Q: The target is a ricin B-related lectin from Cordyceps, perhaps one domain of it: MTFPDGEFLIRNRASGRCLDVAYMSTEAGGSVIAWEAKSDDEDASNQRWRFEDGQLINCHSGLALCFNQIEGESGATQEERNGSDGQIFEYSDGIIRLASHPEFVVGEWEGDVKIAHDDESDPARRWEC
The binder is an antibody Fv, with a heavy chain (HC) and a light chain (LC), each numbered sequentially along its own chain: VH: EVQLVQSGAEVKKPGASVKVSCKASGYIFTNHDIYWVRQAPGQGLEWIGEINAQNGKTNFNEKFKSRATLTVDTSTSTAYLELSSLRSEDTAVYYCARLLPKDYWGQGTLVTVSS VL: DIQMTQSPSSLSASVGDRVTITCKASQNIYSRLAWFQQKPGKAPKGLIRSASIWESGVPSRFSGSGSGTDFTLTISSLQPEDFATYYCQQMYDNPLTFGQGTKVEIK

Predicted starting complex, target first:
């Protein structure tokens, strides 16, 4: 069970919000948040991702989803692709994990996207792609 | 908890400059933009500009572009607004904010410009 | 710049009244609109984002609607704590402009 081919939304099971590069940013260090899915008539490329070489690449910016600190409560940004451990992900059974640090899973709470230890009772740590 | 704590009130003469600080805590400072908004007495909210806290890139309301400077100090998690060539109409409460995904506002800094 | 026009600029109402505030954008902003509440001496506080989505902790008597250029904030049954000034803000394009505000006062 891996990420889909092509472009996809990454939608939180608890909130229904999707991973979103805030403000259509093309800058490294731009926030990655969870936000309501855009309508069909709006440019939604900042909410679309592709999976390449273990990295999640934003279709608007071409930058990689990144956790710059590999510790609990670390928040998401987009960064230049560098292959660091904070940019390499696996997807299985609704769980997005850091591949080299599988104790950390991605979740979102009130739009803040963070890594944390898993809790199978918490749908905020589960994603549909 | 996310907090934005601003510097205290300032009284300035016309032609002077003011620098307002905004210290962030409760989140990773470089992960979010900082916005600056002002409110003159009895008036509405007016957006001044924004700064990317990681790389310092700014975007401004054209009205303020020639007089406003936005900076950050990532070592202290502090954003700054400097407004130069002050006039009486610059008398306002100045707010910093983190707007997305959830809004957090500083308490506001009153800047009074009087001769 | 995208101009945001609120109406009315002020209104008087009683506790229990239904209050409607409108905001009009000078161009299509899709649903990229936020509503804020501000009480005297306090910073603004977000109520509604993306035109119709509640911020956490916001009472259900507040609702937002609209898309494109015409937006509405409704308070279904006004409470004493709702007497405040309300602002819309477009979040579509810089500068992120505000409406002029609507002051809701006790009748």
């Amino acid at each position: 069970m891996t990420f889909p081919d092509g472009e996809f939304l990454i939608r939180n099971r608890a909130s229904g919000r999707c991973l979103d590069v805030a403000y259509m940013s093309t800058e490294a260090g731009g926030s990655v948040i969870a936000w309501e899915a855009k309508s069909d008539d709006e440019d939604a490329s900042n909410q679309r991702w592709r999976f390449e070489d273990g990295q999640l690449i934003n279709c608007h910016s071409g930058l990689a989803l990144c956790f710059n600190q590999i510790e609990g409560e670390s928040g998401a940004t987009q960064e230049e692709r560098n292959g660091s451990d904070g940019q390499i992900f696996e997807y299985s059974d609704g769980i997005i994990r850091l591949a080299s640090h599988p104790e950390f899973v991605v979740g979102e709470w009130e739009g803040d996207v963070k890594i944390a230890h898993d809790d199978e009772s918490d749908p905020a740590r589960r994603w549909e792609c | 908890e996310v907090q934005l704590v601003q510097s205290g009130a300032e009284v300035k003469k016309p032609g002077a400059s003011v620098k307002v600080s905004c210290k962030a805590s409760g989140y990773i400072f470089t992960n979010h933009d900082i916005y600056w908004v002002r409110q003159a007495p009895g008036q509405g909210l007016e957006w001044i500009g924004e700064i990317n806290a990681q790389n310092g890139k700014t975007n401004f309301n054209e009205k303020f572009k020639s007089r406003a400077t936005l900076t950050v100090d990532t070592s202290t998690s502090t954003a700054y607004l400097e407004l130069s060539s002050l006039r009486s109409e610059d008398t306002a409460v100045y707010y910093c904010a983190r707007l997305l995904p959830k809004d957090y506002w500083g308490q506001g800094t009153l800047v009074t410009v009087s001769s | 710049d995208i101009q945001m026009t609120q109406s009315p600029s002020s209104l008087s109402a009683s506790v229990g009244d239904r209050v409607t505030i409108t905001c009009k954008a000078s161009q299509n902003i899709y649903s990229r609109l936020a509503w804020f509440q501000q009480k005297p001496g306090k910073a603004p506080k977000g109520l509604i984002r993306s035109a119709s989505i509640w911020e956490s902790g916001v009472p259900s008597r507040f609702s937002g609607s609209g898309s494109g250029t015409d937006f509405t904030l409704t308070i279904s049954s006004l409470q004493p704590e709702d007497f405040a000034t309300y602002y819309c803000q477009q979040m579509y394009d810089n500068p992120l402009t505000f409406g002029q505000g609507t002051k809701v006062e006790i009748k």
What does the binding site look like?

A: The target offers a nonpolar, aromatic center, Y23, I33 and W35, ringed by charge. Most of that charge is acidic (E27, E36, E71, E73, E110, D112), with R17 and K38 as basic exceptions. In the starting design, HC L100 and P101 in CDR-H3 cover the center, while HC R98 pairs with the target's D112 and LC R49 with its E36. Everything here, structures and changes in binding alike, is a model's computation; nothing has been measured.

Q: Start with HC I28K+L100I. I28, in CDR-H1, only grazes the target's Q69, S74 and G75; L100 packs against Y23, I33 and W35. Should this variant bind worse than the starting design?

A: No, it is predicted to bind better, and it becomes the running best. K28 now hydrogen-bonds to the target's Q69, forms a salt bridge with E71 and packs on S74. I100 keeps Y23 and I33 but loses W35. The likely gain is a positive charge set beside an acidic residue, though the two mutations are not separated.

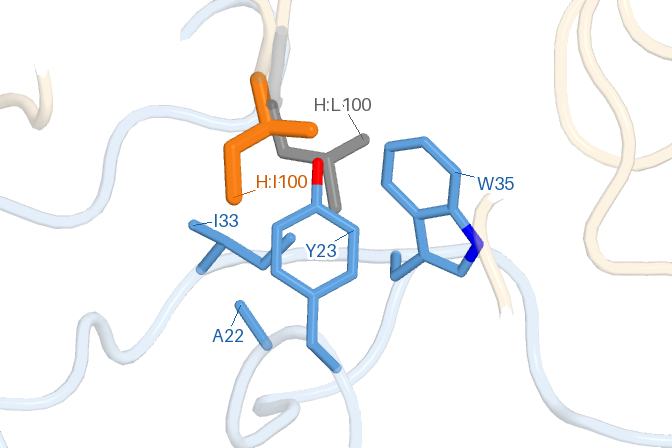
Close-up of HC L100I, with the old side chain in gray, the new one in orange and the target's A22, Y23, I33 and W35 in blue. In every panel, a dashed line is a polar contact in that particular model; the text counts only contacts that most of the models share.

Q: Next, HC K28I+K102R. This takes away the lysine that holds the target's E71 and Q69, and alters K102 in CDR-H3, which lightly touches E110. Keep, cut or indifferent?

A: Cut; binding is predicted to worsen greatly. I28 merely brushes the target's E73, S74 and G75, and R102 makes no steady contact. Isoleucine has no charge to offer E71, which probably matters, but K102R may contribute. The running best is unchanged.

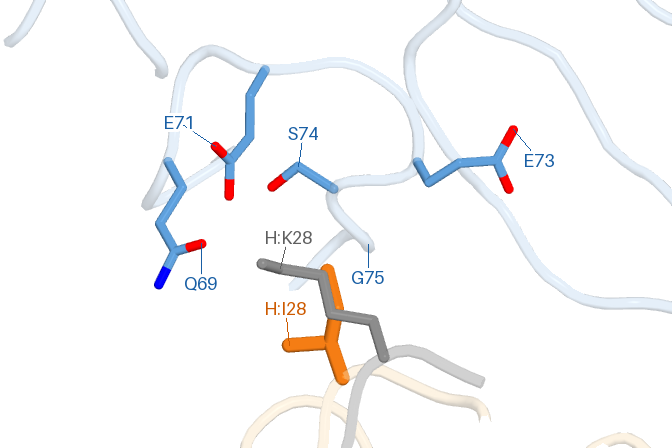
Close-up of HC K28I, with the target's Q69, E71, E73, S74 and G75.

Q: Can HC K28T+D33N+I100L plus LC E55L out-bind the running best? K28 has its E71 salt bridge and I100 packs on the target's Y23 and I33. D33, in CDR-H1, lightly touches S31, and LC E55, in CDR-L2, touches nothing steadily.

A: No, it is predicted to fall far short, so it is dropped. T28 has only slight contact with the target's E73 and G75, L100 packs on Y23 and W35, and N33 just grazes Y23. L55 still touches nothing. Loss of the charge at position 28 is again a plausible cause, but four mutations share the result.

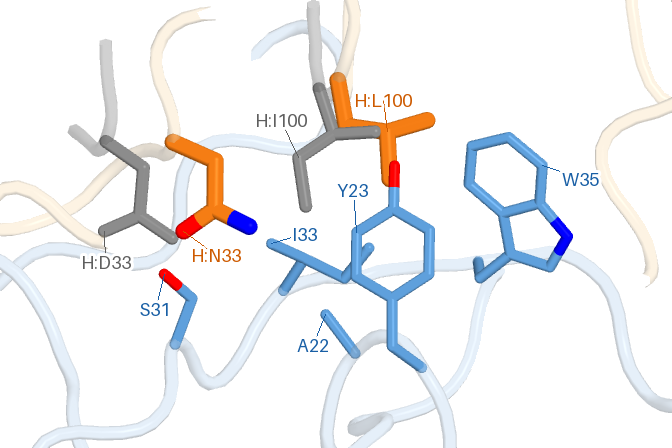
Close-up of HC I100L and D33N, with the target's A22, Y23, S31, I33 and W35.

Q: Explain what HC Y35D+N52D plus LC R32D+Y92I does to binding. HC Y35 (CDR-H1) and LC Y92 (CDR-L3) lightly touch the target's Y23, HC N52 (CDR-H2) hydrogen-bonds to the backbone of G29, and LC R32 (CDR-L1) pairs with D20, close to K38.

A: It is predicted to impair binding severely, and the running best stands. The model settles on no reliable pose, so there are no new contacts to read. One probable problem is LC D32, which would put a negative charge where arginine had met the target's acidic D20.

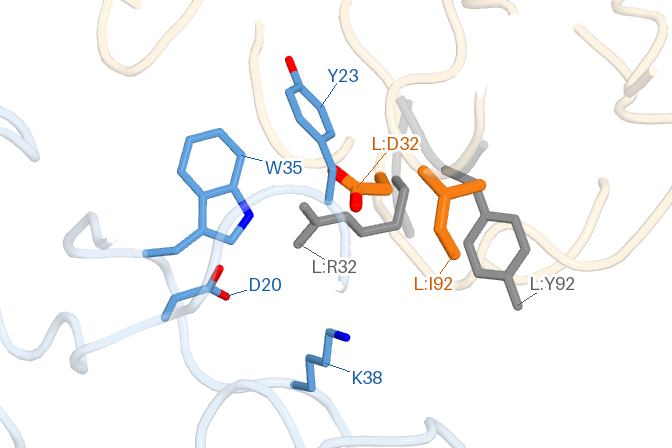
Close-up of LC R32D and Y92I laid onto the earlier design's pose, with the target's D20, Y23, W35 and K38.

Q: Should HC K28R+I100Y bind worse than the running best? K28 bonds with the target's E71 and Q69, and I100 packs on Y23 and I33.

A: Yes, far worse by prediction, and it is not carried forward. The placement is too uncertain to give contacts. Arginine keeps the positive charge, so charge alone does not explain the loss; the bulkier tyrosine may not fit where isoleucine sat, but the pair leaves this open.

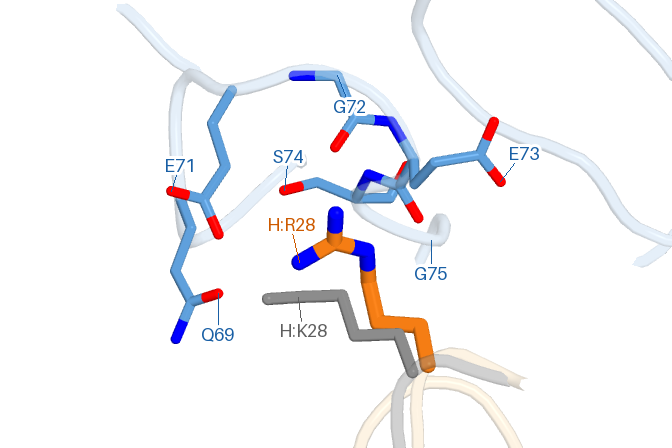
Close-up of HC K28R laid onto the earlier design's pose, with the target's Q69, E71, G72, E73, S74 and G75.

Q: Give a call on LC R49H+M91Q. R49, a framework residue, packs on the target's W35 and pairs with E36, despite R17 nearby. M91, in CDR-L3, packs on Y23.

A: Cut; the model expects much weaker binding. H49 still packs on the target's W35 but loses the E36 salt bridge, and Q91 only grazes Y23. Histidine is a less dependable positive charge than arginine, which may explain part of the loss. The running best keeps R49 and M91.

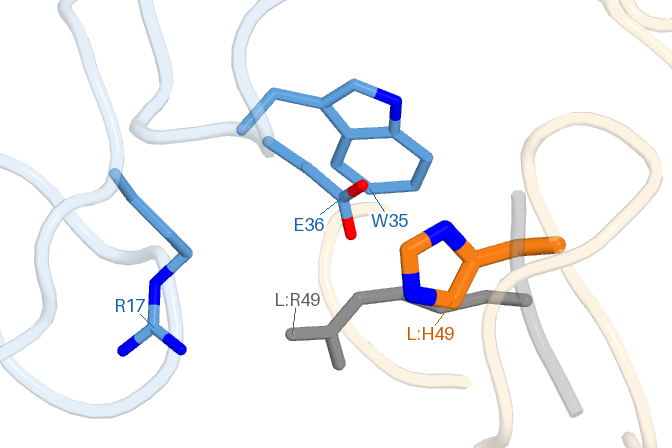
Close-up of LC R49H, with the target's R17, W35 and E36.

Q: Can HC I100S plus LC I53T out-bind the running best? HC I100 packs on the target's Y23 and I33; LC I53, in CDR-L2, packs on E36.

A: No, it is predicted to fall well behind, and the running best remains. No trustworthy pose emerges. Small, polar serine probably gives up the nonpolar packing at HC 100, but the share owed to T53 is unknown.

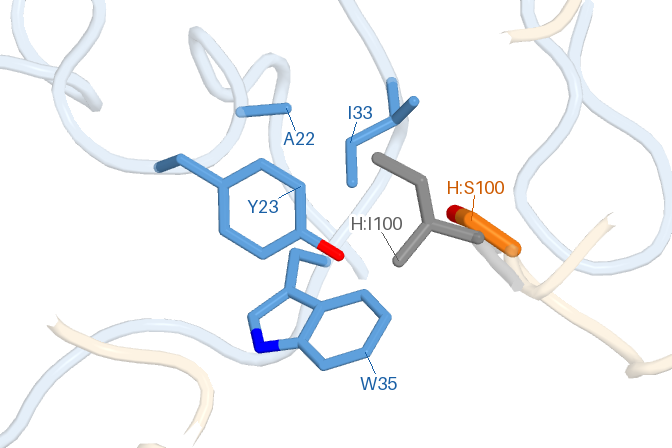
Close-up of HC I100S laid onto the earlier design's pose, with the target's A22, Y23, I33 and W35.

Q: What does LC R32Y+D93I do? R32 pairs with the target's D20 but sits near the like-charged K38; D93, in CDR-L3, has no steady contact.

A: It is predicted to enhance binding, and it becomes the running best. Y32 hydrogen-bonds to the target's K38 and packs on it, I93 lightly touches Y23, and the unchanged LC Y92 now packs on M24. Swapping a like charge beside K38 for a neutral aromatic probably helps, though I93 came along with it.

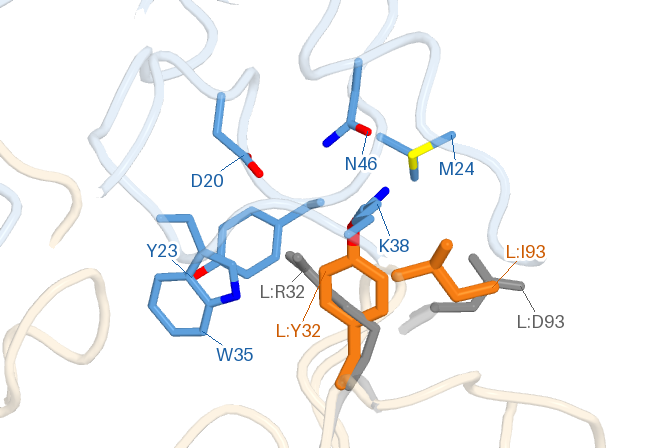
Close-up of LC R32Y and D93I, with the target's D20, Y23, M24, W35, K38 and N46.

Q: Should LC S31D+Y32F bind worse than this new running best? S31, in CDR-L1, hydrogen-bonds to the target's E42, and Y32 bonds to and packs on K38.

A: Yes, far worse by prediction, so S31 and Y32 stay. The pose is unreliable. Both mutations probably cost a hydrogen bond: phenylalanine lacks the hydroxyl, and aspartate would face E42 with like charge.

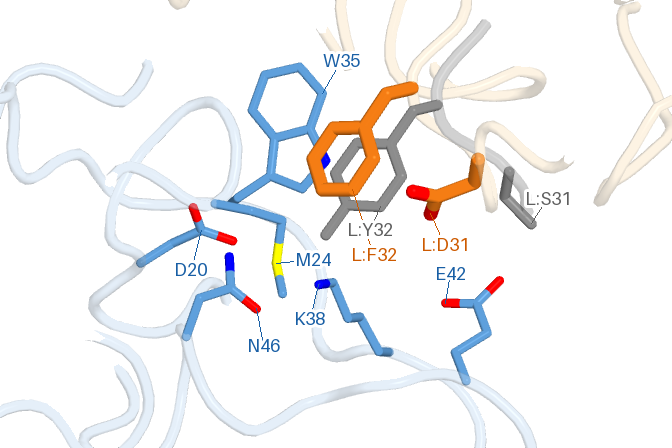
Close-up of LC Y32F and S31D laid onto the earlier design's pose, with the target's D20, M24, W35, K38, E42 and N46.

Q: Keep, cut or indifferent on HC K28I+D33N+I100L plus LC Y32R? K28 holds the target's E71 and Q69, D33 lightly touches S31, I100 packs on Y23, I33 and W35, and LC Y32 engages K38.

A: Cut; a large loss is predicted, and the running best holds. I28 packs on the target's E73 but no longer reaches E71 or Q69. N33 has no steady contact, and L100 packs on the same three residues as I100. R32 packs on W35 and K38 and pairs with E42, so a new salt bridge does not rescue the variant. The missing charge at HC 28 may weigh most, but that is not isolated.

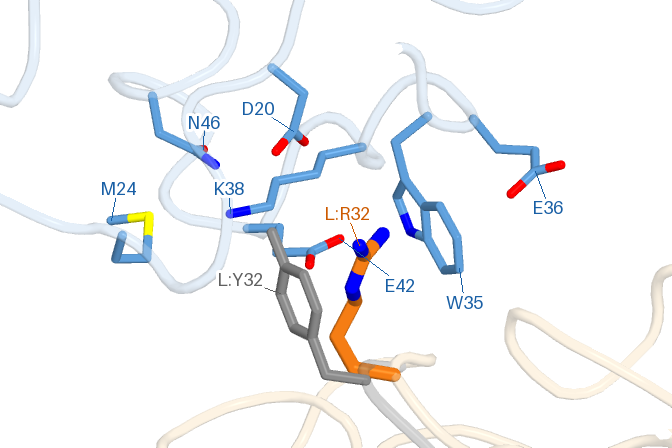
Close-up of LC Y32R, with the target's D20, M24, W35, E36, K38, E42 and N46.

Q: Can HC K28T+H32Y out-bind the running best? K28 pairs with the target's E71, and H32, also in CDR-H1, hydrogen-bonds to D112.

A: No, it is predicted to fall far short and is set aside. Y32 keeps the D112 hydrogen bond, while T28 only skims the target's E73, S74 and G75. That points toward uncharged threonine as the weaker swap, without proving it.

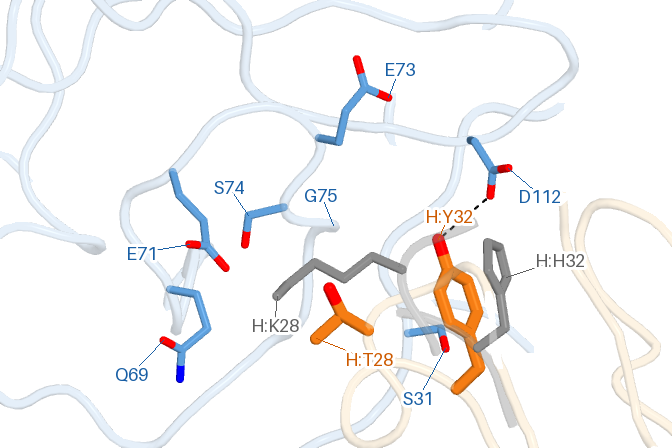
Close-up of HC K28T and H32Y, with the target's S31, Q69, E71, E73, S74, G75 and D112.

Q: Explain the effect of HC Q54Y+P101L plus LC S31K+L96E. HC Q54 (CDR-H2) hydrogen-bonds to the target's N68 and E79, and P101 (CDR-H3) packs on I33, G111 and D112. LC S31 bonds to E42, and L96 (CDR-L3) packs on Y23.

A: It is predicted to impair binding badly, leaving the running best in place. L101 actually adds packing on the target's W35, Y54 packs on N68 and Q69, and E96 stays against Y23. But K31 loses its hydrogen bond, as does Y54, and HC R98 loses its salt bridge with D112. Extra packing probably fails to repay those polar losses.

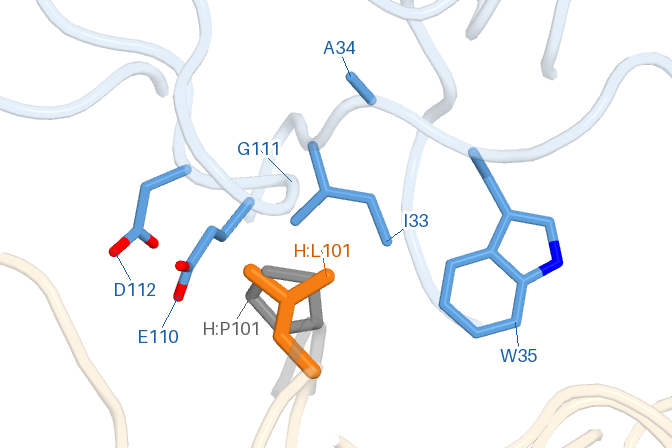
Close-up of HC P101L, with the target's I33, A34, W35, E110, G111 and D112.

Q: Should HC K57R+P101R plus LC S31A+I93L bind worse than the running best? HC K57 (CDR-H2) pairs with the target's E27, P101 packs on I33, G111 and D112, LC S31 bonds to E42, and I93 grazes Y23.

A: Yes, much worse by prediction, and nothing is carried forward. No dependable pose results. A long, charged arginine probably suits P101's compact, nonpolar spot poorly, but any of the four could matter.

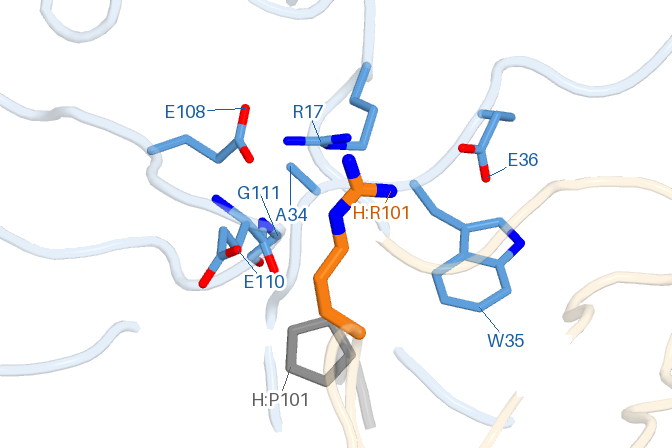
Close-up of HC P101R laid onto the earlier design's pose, with the target's R17, A34, W35, E36, E108, E110 and G111.

Q: Give a call on HC K102R plus LC I53T+N94E+P95S. HC K102 packs on the target's E110, LC I53 packs on E36, N94 grazes Y23, and P95 has no steady contact.

A: Keep; binding is predicted to improve, and this is the new running best. R102 still packs on the target's E110 and adds a salt bridge, and E94 packs on Y23. T53 barely meets E36, and S95 touches nothing steadily. The new charge pair is a likely contributor, but the four mutations are not separated.

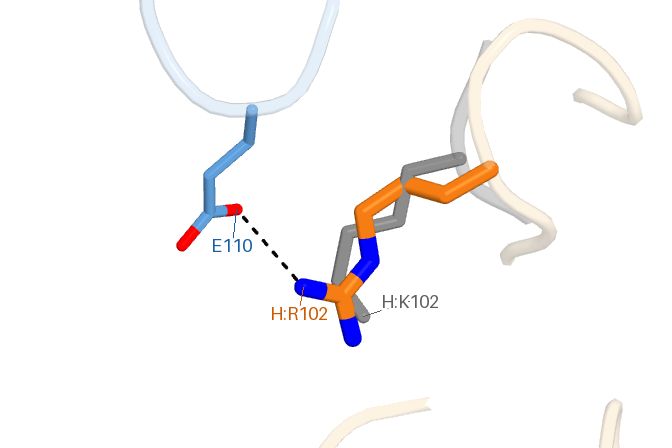
Close-up of HC K102R, with the target's E110.

Q: Can LC Y92S+E94D out-bind it? Y92 packs on the target's M24 and E94 on Y23, both from CDR-L3.

A: No, it is predicted to fall far short. S92 and D94 have no steady contact, and HC I100 and P101 lose their packing on the target's W35. Smaller side chains probably leave this edge uncovered, even though aspartate keeps glutamate's charge.

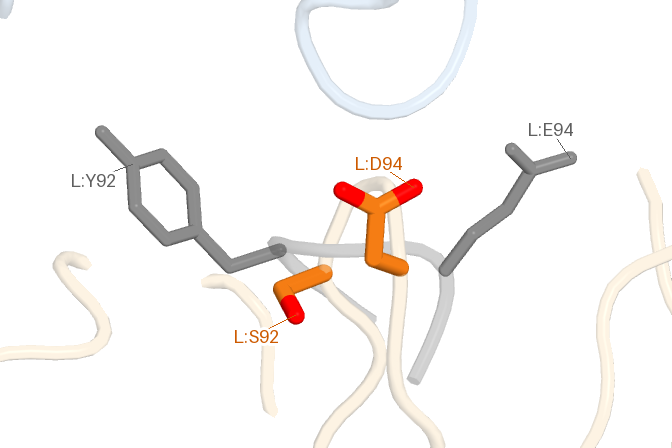
Close-up of LC Y92S and E94D, the old binder laid onto the new pose, with no target residue close enough to be drawn.

Q: Which design is the overall best?

A: The one that gained HC K102R plus LC I53T+N94E+P95S, on top of HC I28K+L100I and LC R32Y+D93I. It is predicted to bind far better than the starting design: VH: EVQLVQSGAEVKKPGASVKVSCKASGYKFTNHDIYWVRQAPGQGLEWIGEINAQNGKTNFNEKFKSRATLTVDTSTSTAYLELSSLRSEDTAVYYCARLIPRDYWGQGTLVTVSS VL: DIQMTQSPSSLSASVGDRVTITCKASQNIYSYLAWFQQKPGKAPKGLIRSASTWESGVPSRFSGSGSGTDFTLTISSLQPEDFATYYCQQMYIESLTFGQGTKVEIK

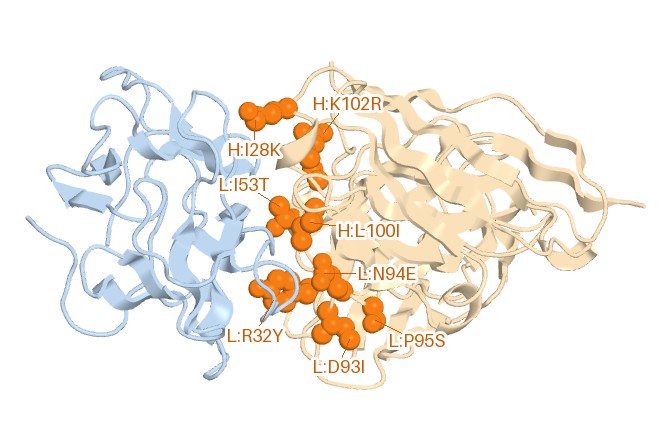
The whole final complex, target in pale blue and binder in pale orange, with side chains that differ from the start as orange spheres.

Q: What does this target want from a binder?

A: The predictions favor a nonpolar CDR-H3 core: isoleucine at HC 100 and proline at HC 101, against the target's Y23, I33 and W35. Leucine, tyrosine and serine at 100, and leucine and arginine at 101, appear only in losing variants. Around that core, they favor positive charge facing acid: HC K28 to E71, HC R98 to D112, HC R102 to E110 and LC R49 to E36. At HC 28, isoleucine, threonine and even arginine all come with losses, so lysine is the choice there. R102 also appears in a losing variant, alongside K28I, so its benefit may depend on its partners.

On the light chain, they favor tyrosine at 32, which in the final model hydrogen-bonds to the target's D20 and N46 and packs on W35 and K38; aspartate, phenylalanine and arginine there all sit in losing variants. Serine at 31, tyrosine at 92 and glutamate at 94 also look worth keeping. LC 53 seems more tolerant, since threonine appears in both a losing and a winning variant. What to avoid is uncharged residues at HC 28, polar or bulky ones at HC 100, and shortened side chains at LC 92 and 94. Every variant combined mutations, so these are leanings, not isolated effects.